# Fitting a nanobody to a Clostridium thioredoxin family protein

How can a binder cover exposed hydrophobic side chains while satisfying the polar groups between them? That is the problem at this site on a thioredoxin family protein from Clostridium, where helix and loop residues mix greasy surfaces with hydroxyls, charges and accessible backbone.

Target sequence: MNNESLEEILHSIKDNKLSLILASTKNCGVCTSIEPRVEYLVNKYPNINYKHIFIDSMIKASGEFTIFTVPTIIMFAQGKEVHRESRFIDFENLEFEISRWYDYLFN

Starting nanobody (VHH): EVQLVESGGGLVQPGRSLTLSCAASGFAVSDFNVGWYRQAPGKQRELVAAIIDGQPLYADSVKGRFTISRDNAKNSIYLQMNSLRPEDTALYYCAAYDPETGVMYWGQGTQVTVSS

Co-folded model of the target and the binder:
């Protein structure tokens, strides 16, 4: 559950070395089904800044991040977008990208 | 080849209505996710309404007043704006997002001015 404003989310992305945004809508069955797997994956990386947002409750985030389909996962490294996946999340590739950036930024 | 052309803007009094139209070419509007952005002088561009995966979404500032729609036969996207306020004054852009390629296309914009 994310109660943060868009401004707070943007600030957190700039303040953290690695951030991952999962964007959903409340009526998206695929989003609901993958969300636990995304959480499980990010929990392996204790310093990742994870935000789960619902664009039907925060359309400004859709405009800001160019999120016009769900689910969408966006990774930011040092405040800059470095990876994006939409609709059909490739978890093998996602874990590879998380691991690669985490090792670079924290080790 | 993808083109979006907005029309229907103008000067209107507060409390009145306008319909913005966006004529699309080079793609079928049914295949893309579509939206309307606005940018007021001195402000950042903001998304005000979109149809994302068949679901219409609205900014809080326009909920209940604005309605986005599309007409597949005319290949057009509309924004019905009711109960207009001076703070709705902005340049309004039609936008289309291809979910297969991730590419976003923009129109040139149409000006809406709400003033006495």
């Amino acid at each position: 559950m994310n109660n943060e404003s868009l401004e707070e989310i943007l600030h957190s992305i700039k303040d953290n070395k690695l951030s991952l945004i999962l964007a959903s809508t409340k009526n998206c069955g695929v989003c609901t089904s993958i969300e636990p797997r995304v959480e499980y994956l990010v929990n392996k990386y204790p310093n990742i800044n994870y935000k789960h947002i619902f664009i039907d409750s925060m359309i400004k985030a859709s405009g800001e991040f160019t999120i016009f389909t769900v689910p969408t996962i966006i990774m930011f490294a040092q405040g800059k977008e470095v990876h994006r996946e939409s609709r059909f999340i490739d978890f093998e590739n996602l874990e590879f990208e998380i691991s690669r950036w985490y090792d670079y930024l924290f080790n | 080849e993808v083109q979006l052309v907005e029309s229907g803007g103008g000067l209107v009094q507060p409390g009145r209505s306008l319909t913005l139209s966006c004529a699309a070419s080079g793609f079928a509007v049914s295949d893309f996710n579509v939206g309307w952005y606005r940018q007021a002088p001195g402000k950042q561009r903001e998304l005000v309404a979109a149809i994302i995966d068949g679901q219409p979404l609205y900014a809080d500032s326009v909920k209940g007043r604005f309605t986005i729609s599309r007409d597949n036969a005319k290949n057009s996207i509309y924004l019905q704006m009711n109960s207009l306020r001076p703070e709705d004054t902005a340049l309004y852009y039609c936008a289309a997002y291809d979910p297969e390629t991730g590419v976003m296309y923009w129109g040139q914009g149409t000006q809406v001015t709400v003033s006495s």

Nothing here is measured: both the structures and the effects on binding are computed predictions. Each variant is compared with the parent sequence, the best design up to that point. The binder's three recognition loops are called CDR1, CDR2 and CDR3.

## The CDR2 and CDR3 packing surfaces

Q: Binder Leu57, in CDR2, rests against target Ile55, Asp56 and Ile59. Would L57N be a step backward?

A: Yes, predicted binding worsens sharply, and no reliable bound arrangement emerges. Asparagine is close to leucine in size, but its polar amide is probably a poor partner for two isoleucines.

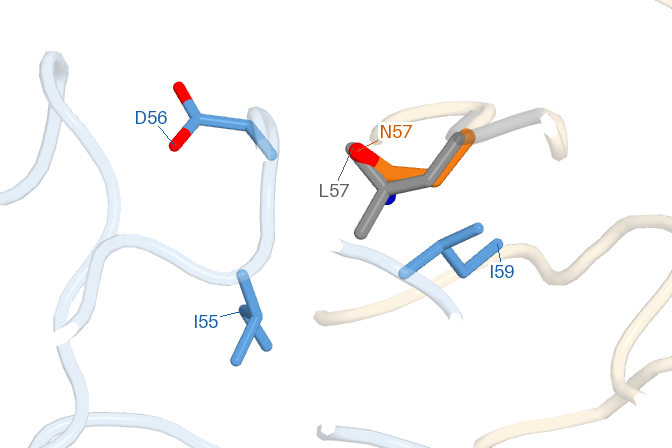
L57N is laid onto the parent's pose, with the old side chain gray, the new one orange, and target Ile55, Asp56 and Ile59 blue. Here and below, any dashes link polar atoms that lie close in one sampled model; the text counts only contacts that most of the models share.

Q: L57Y offers the same three target residues an aromatic ring in place of leucine. Should it go into the affinity-maturation round?

A: No; it is predicted to undermine binding severely, leaving the complex uncertain. Tyrosine has ample nonpolar surface, so this patch likely selects for shape as well as hydrophobicity.

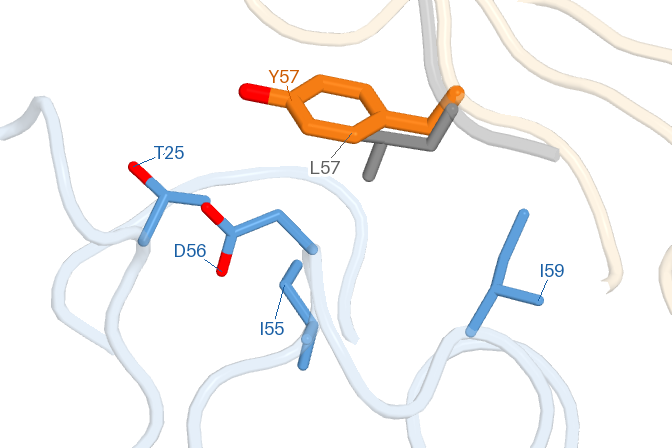
L57Y is laid onto the parent's pose beside target Thr25, Ile55, Asp56 and Ile59.

Q: Binder Tyr97, in CDR3, lies against target Phe68 and Thr69. What happens to binding with Y97L?

A: Computed binding deteriorates greatly, and the nanobody cannot be placed with confidence. Leucine lacks tyrosine's reach, flat ring and hydroxyl, any of which may matter beside this target loop.

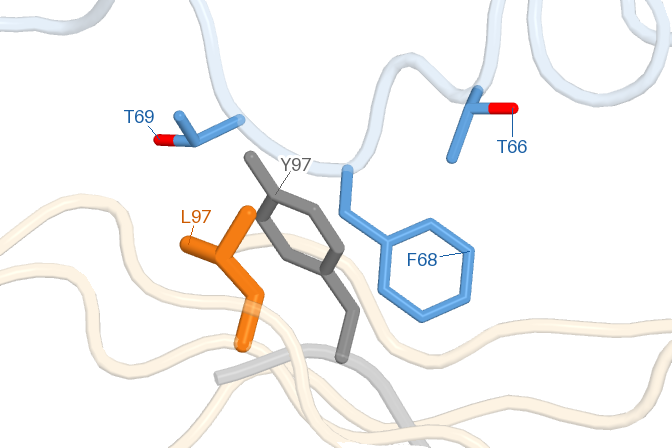
Y97L is shown with target Thr66, Phe68 and Thr69.

## The periphery and the Arg87 edge

Q: Binder Ala28, in CDR1, has no lasting contact with the target. Does A28S weaken or strengthen the association?

A: It strengthens the predicted association and joins the parent sequence. Ser28 makes no consistent contact either, so the interface does not explain the gain.

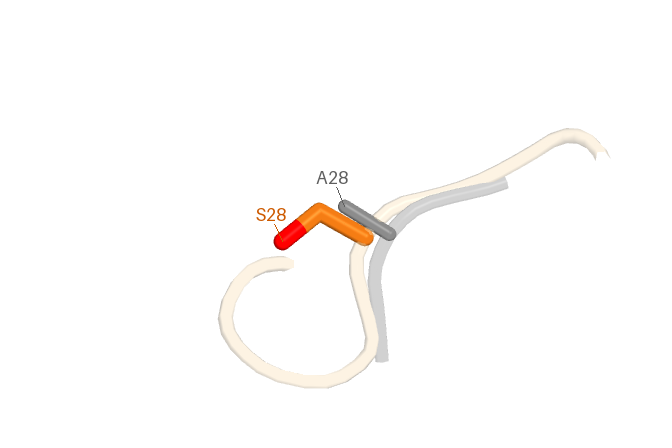
A28S is shown with no target residue near enough to draw.

Q: Binder Pro99, in CDR3, only grazes target Arg87. Would P99Y be a step backward?

A: Yes, modelled binding worsens. Tyr99 settles against Arg87, but the arginine loses its salt bridge to binder Glu100 and forms one with binder Asp53. That rearrangement may cost more than the ring contributes.

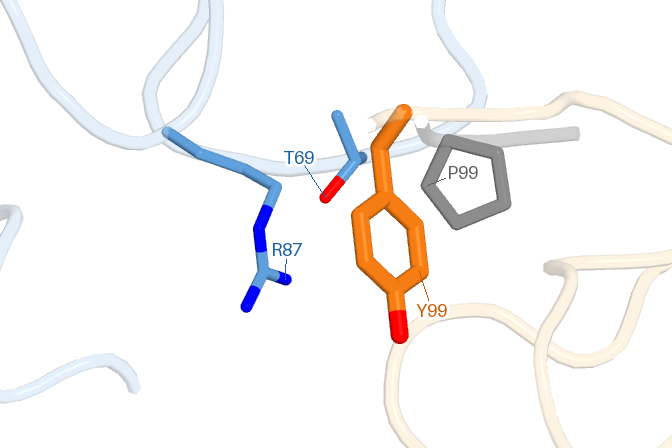
P99Y is shown with target Thr69 and Arg87.

## Around target Phe68

Q: Binder Ile52, in CDR2, touches target Ile55 and Phe68. Should I52L go into the affinity-maturation round?

A: No; expected binding falls steeply, with no dependable placement of the binder. Leucine has the same atoms but branches one carbon farther out, which suggests that this space demands a particular shape.

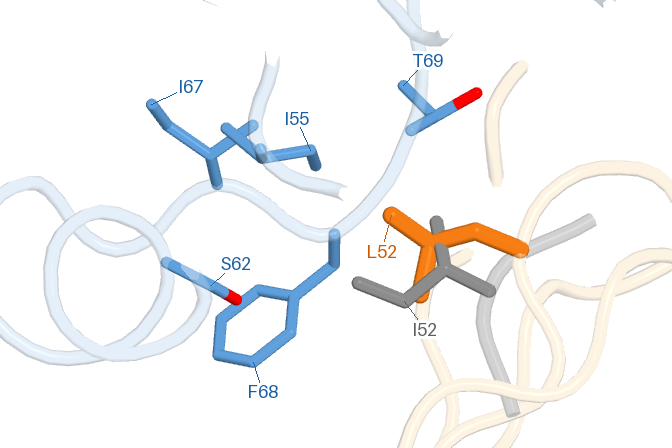
I52L is shown with target Ile55, Ser62, Ile67, Phe68 and Thr69.

Q: Y97F removes only the hydroxyl from the binder ring that meets target Phe68 and Thr69. What happens to binding?

A: It is predicted to deteriorate drastically, and the docking becomes unreliable. The hydroxyl appears important, although Tyr97 shows no hydrogen bond to the target that would explain why.

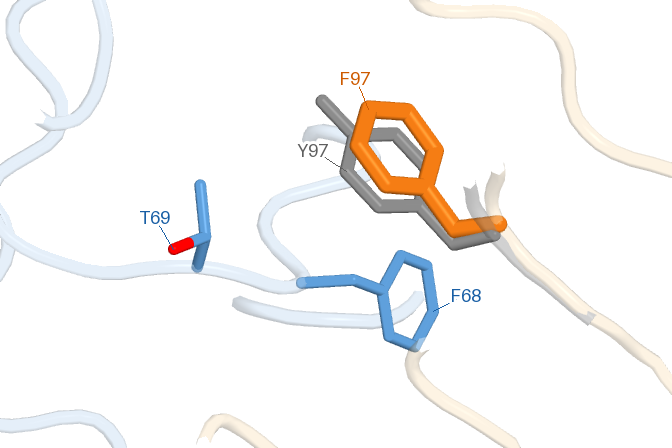
Y97F is laid onto the parent's pose beside target Phe68 and Thr69.

Q: Binder Asn33, in CDR1, touches target Phe68 and hydrogen-bonds to its backbone. Does N33L weaken or strengthen the association?

A: It greatly weakens the computed association, and no convincing complex forms. Leucine's side chain cannot hydrogen-bond, so it may cover a polar backbone group without satisfying it.

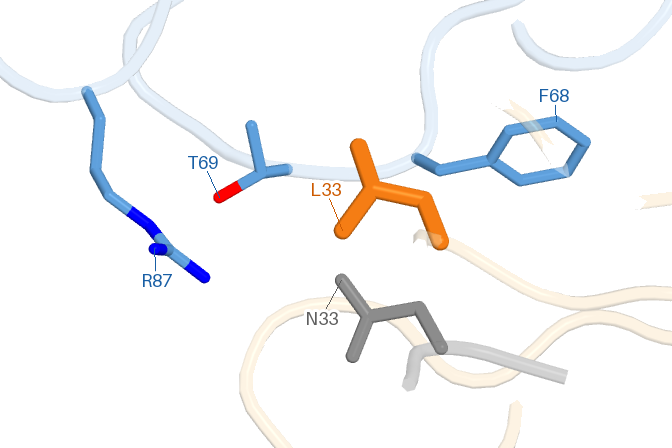
N33L is shown with target Phe68, Thr69 and Arg87.

Q: N33T puts a branched, hydroxyl-bearing side chain in place of the amide bonded to target Phe68. Would it be a step backward?

A: No, the prediction is more like standing still, and the parent sequence keeps Asn33. Thr33 preserves both the bond and the packing. Binder Tyr97 gains target Thr66, but in the binder's framework Tyr37 and Leu47 lose Phe68, and Tyr37 also loses target Gly63. These shifts may cancel.

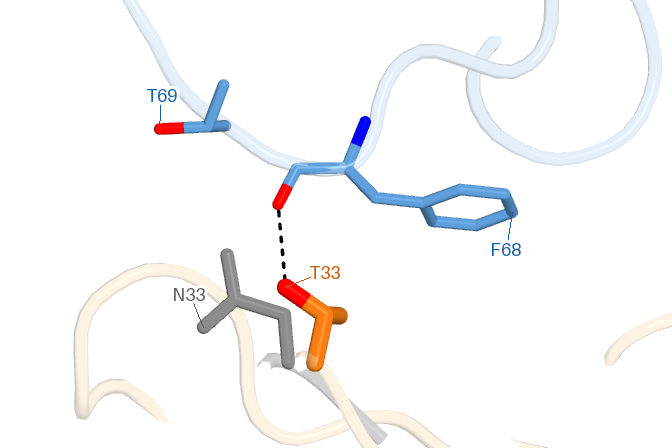
N33T is shown with target Phe68 and Thr69.

## The CDR2 rim and the central loop

Q: Binder Gln55, in CDR2, brushes target Thr25, Asn27 and Asp56. Should Q55Y go into the affinity-maturation round?

A: No; it undermines predicted binding. Tyr55 leans on Asn27, while binder Leu47 loses target Ser62 and Gly63, and binder Leu57 loses target Ile59. Bulk at the rim may lever the nanobody away from the helix.

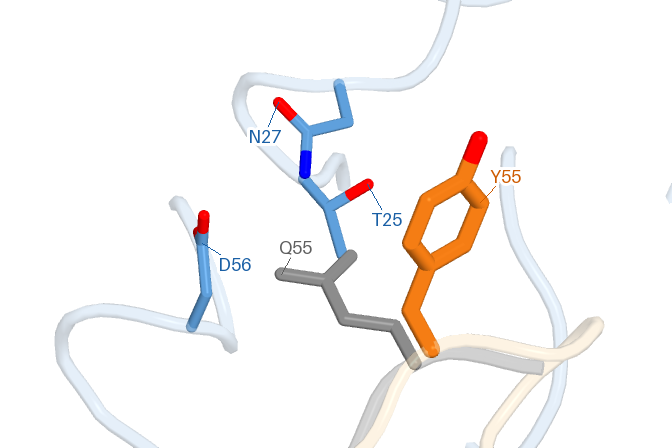
Q55Y is shown with target Thr25, Asn27 and Asp56.

Q: Binder Asn33 still touches target Phe68 and bonds to its backbone. What happens to binding with N33S?

A: Binding is expected to improve, and N33S enters the parent sequence. Ser33 keeps both interactions, and binder Tyr97 gains target Thr66 without the framework losses seen with threonine. A small, unbranched side chain may supply the bond while leaving its neighbours room.

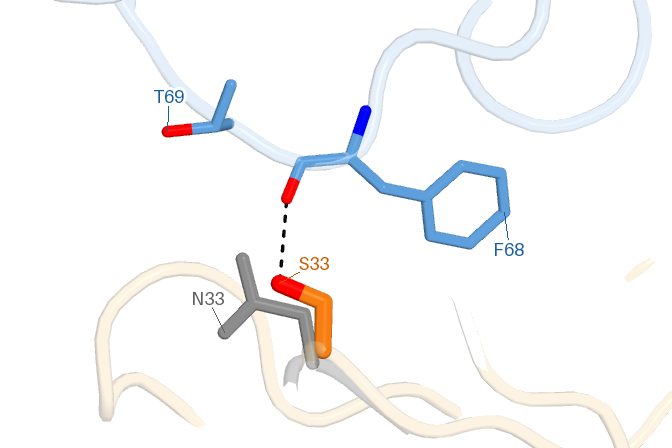
N33S is shown with target Phe68 and Thr69.

Q: I52Y puts a large ring where binder Ile52 meets target Ile55 and Phe68. Does it weaken or strengthen the association?

A: It severely weakens the modelled association, leaving the binding geometry unresolved. Tyrosine probably overfills a space that even leucine fits poorly.

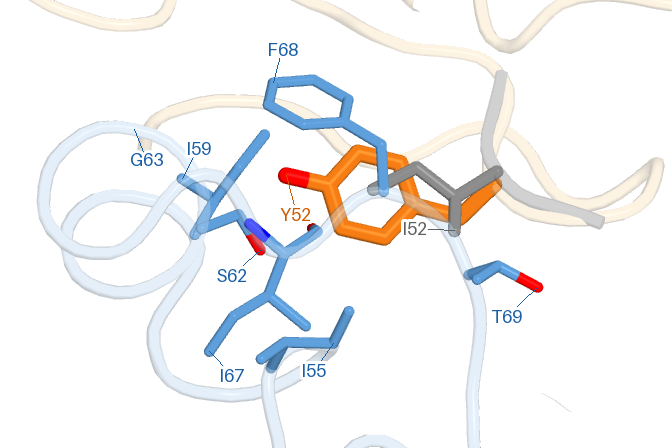
I52Y is laid onto the parent's pose among target residues including Ile55, Ile59, Ser62 and Phe68.

## CDR3 and CDR2 along the target loops

Q: Binder Tyr97 now rests on target Thr66 and Phe68. Would Y97N be a step backward?

A: Yes, a long one: predicted binding worsens greatly, with no trustworthy pose. Asparagine offers polarity but is probably too short to replace the ring's broad contact.

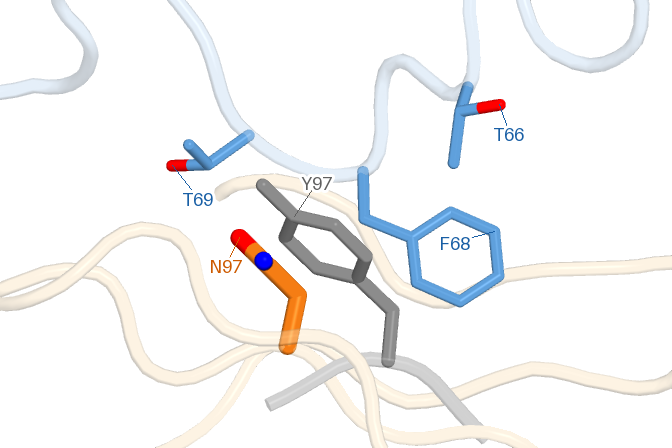
Y97N is shown with target Thr66, Phe68 and Thr69.

Q: Binder Pro99 now sits against target Arg87. Should P99K go into the affinity-maturation round?

A: Yes; it boosts computed binding and joins the parent sequence. Lys99 lies along target Thr69 and Arg87, and its backbone hydrogen-bonds to the arginine. Since lysine and arginine are both positive, the likely benefits are a flexible hydrocarbon stem and a backbone freed from proline's ring.

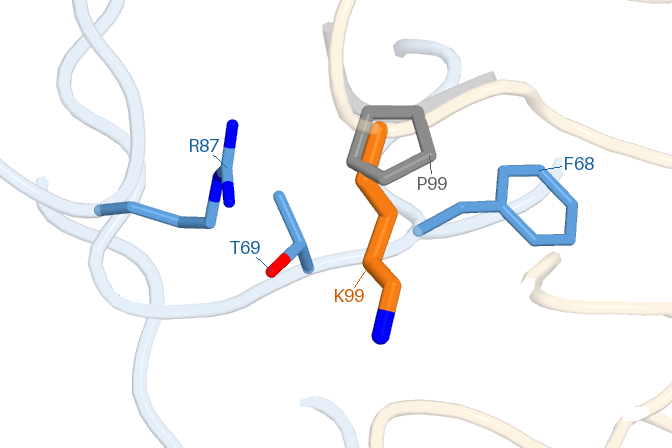
P99K is shown with target Phe68, Thr69 and Arg87.

Q: Binder Asp53, in CDR2, touches target Thr69 and hydrogen-bonds both to it and to the backbone of target Val70. What happens to binding with D53L?

A: Predicted binding deteriorates. Leu53 only skims the two residues, and the missing hydrogen bonds probably account for the decline.

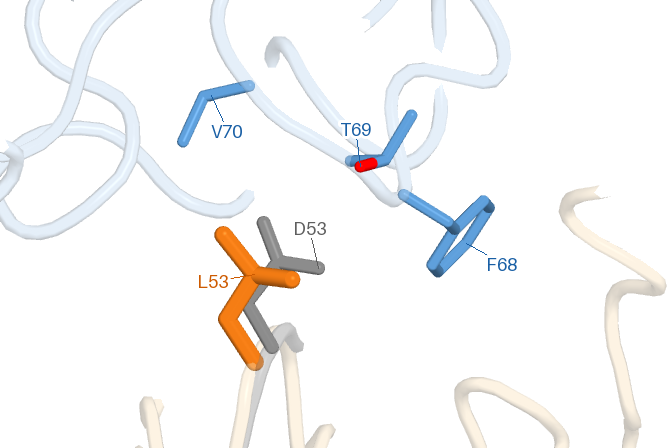
D53L is shown with target Phe68, Thr69 and Val70.

Q: I52V trims one carbon from the binder side chain spanning target Ile55 and Phe68. Does it weaken or strengthen the association?

A: It weakens the predicted association. Val52 keeps Phe68 but loses Ile55, while binder Ala50 gains contact with Phe68. Valine shares isoleucine's early branch, perhaps explaining why it costs less than leucine or tyrosine, but it seems to lack the reach.

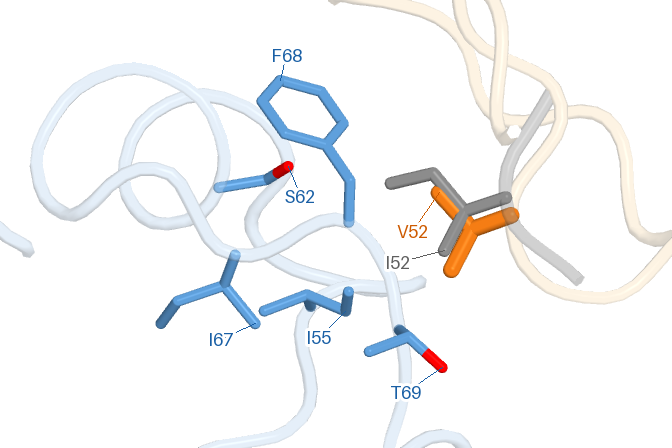
I52V is shown with target Ile55, Ser62, Ile67, Phe68 and Thr69.

Q: Binder Met104, in CDR3, presses against target Phe68. Would M104F be a step backward?

A: Yes, modelled binding worsens. Phe104 touches target Thr66 as well as Phe68, but binder Tyr97 loses Thr66. The rigid ring may compete for space that flexible methionine leaves free.

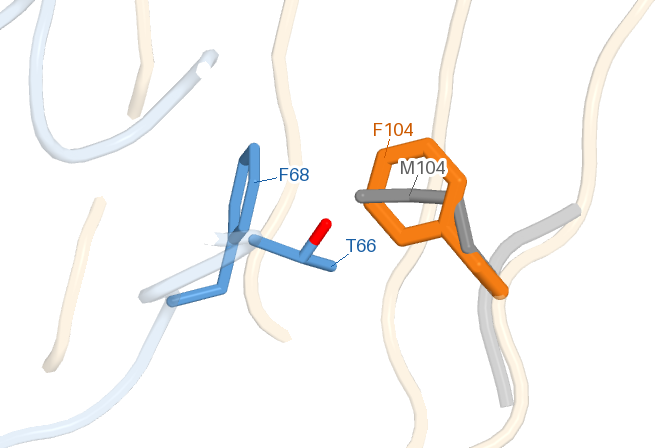
M104F is shown with target Thr66 and Phe68.

Q: With Ser28, Ser33 and Lys99 in the parent sequence, binder Tyr97 contacts target Thr66 and Phe68. In this setting, should Y97L go into the affinity-maturation round?

A: No; predicted binding again drops sharply, and the binder's position is uncertain. The changes elsewhere apparently cannot compensate for losing this tyrosine.

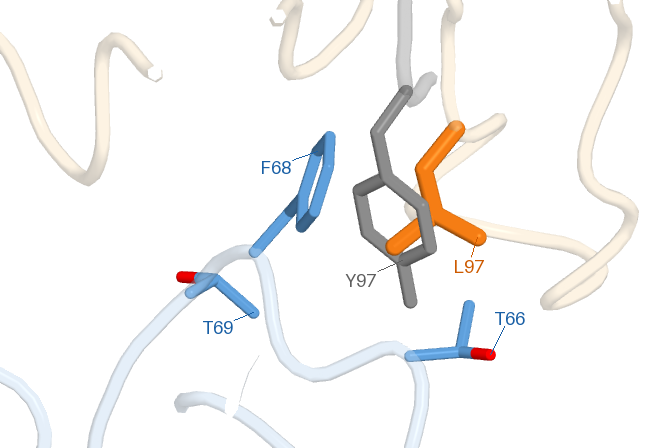
Y97L is shown beside target Thr66, Phe68 and Thr69.

## The whole interface

The best design carries A28S, N33S and P99K. It is predicted to bind far better than the starting nanobody, with moderate confidence in its modelled interface.

Final sequence: EVQLVESGGGLVQPGRSLTLSCAASGFSVSDFSVGWYRQAPGKQRELVAAIIDGQPLYADSVKGRFTISRDNAKNSIYLQMNSLRPEDTALYYCAAYDKETGVMYWGQGTQVTVSS

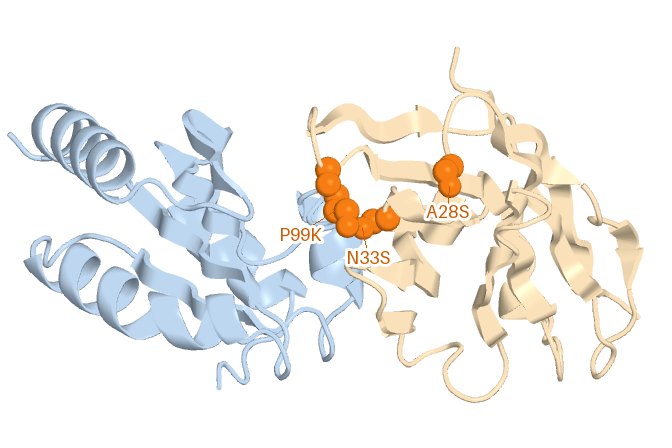
The final complex shows the target in pale blue and the binder in pale orange, with side chains that differ from the start as orange spheres.

The predictions favor a binder that closely surrounds target Phe68, with tyrosine at binder position 97, isoleucine at 52 and methionine rather than phenylalanine at 104. Binder Leu57 extends the nonpolar contact to target Ile55 and Ile59. The binder's Tyr37 and Leu47 also meet Phe68, although replacements there are untested.

Along the target loops, the favored binder has a small hydrogen-bonding serine at 33, aspartate at 53 for target Thr69 and Val70, and flexible lysine at 99, beside the salt bridge from binder Glu100 to target Arg87. Serine at binder position 28 helps for reasons that remain unclear.

The predictions argue against stripping the ring or hydroxyl from binder Tyr97, reshaping its Ile52 or Leu57, putting leucine at the hydrogen-bonding positions 33 and 53, and adding aromatic bulk at 55, 99 or 104, where a new contact comes with losses elsewhere.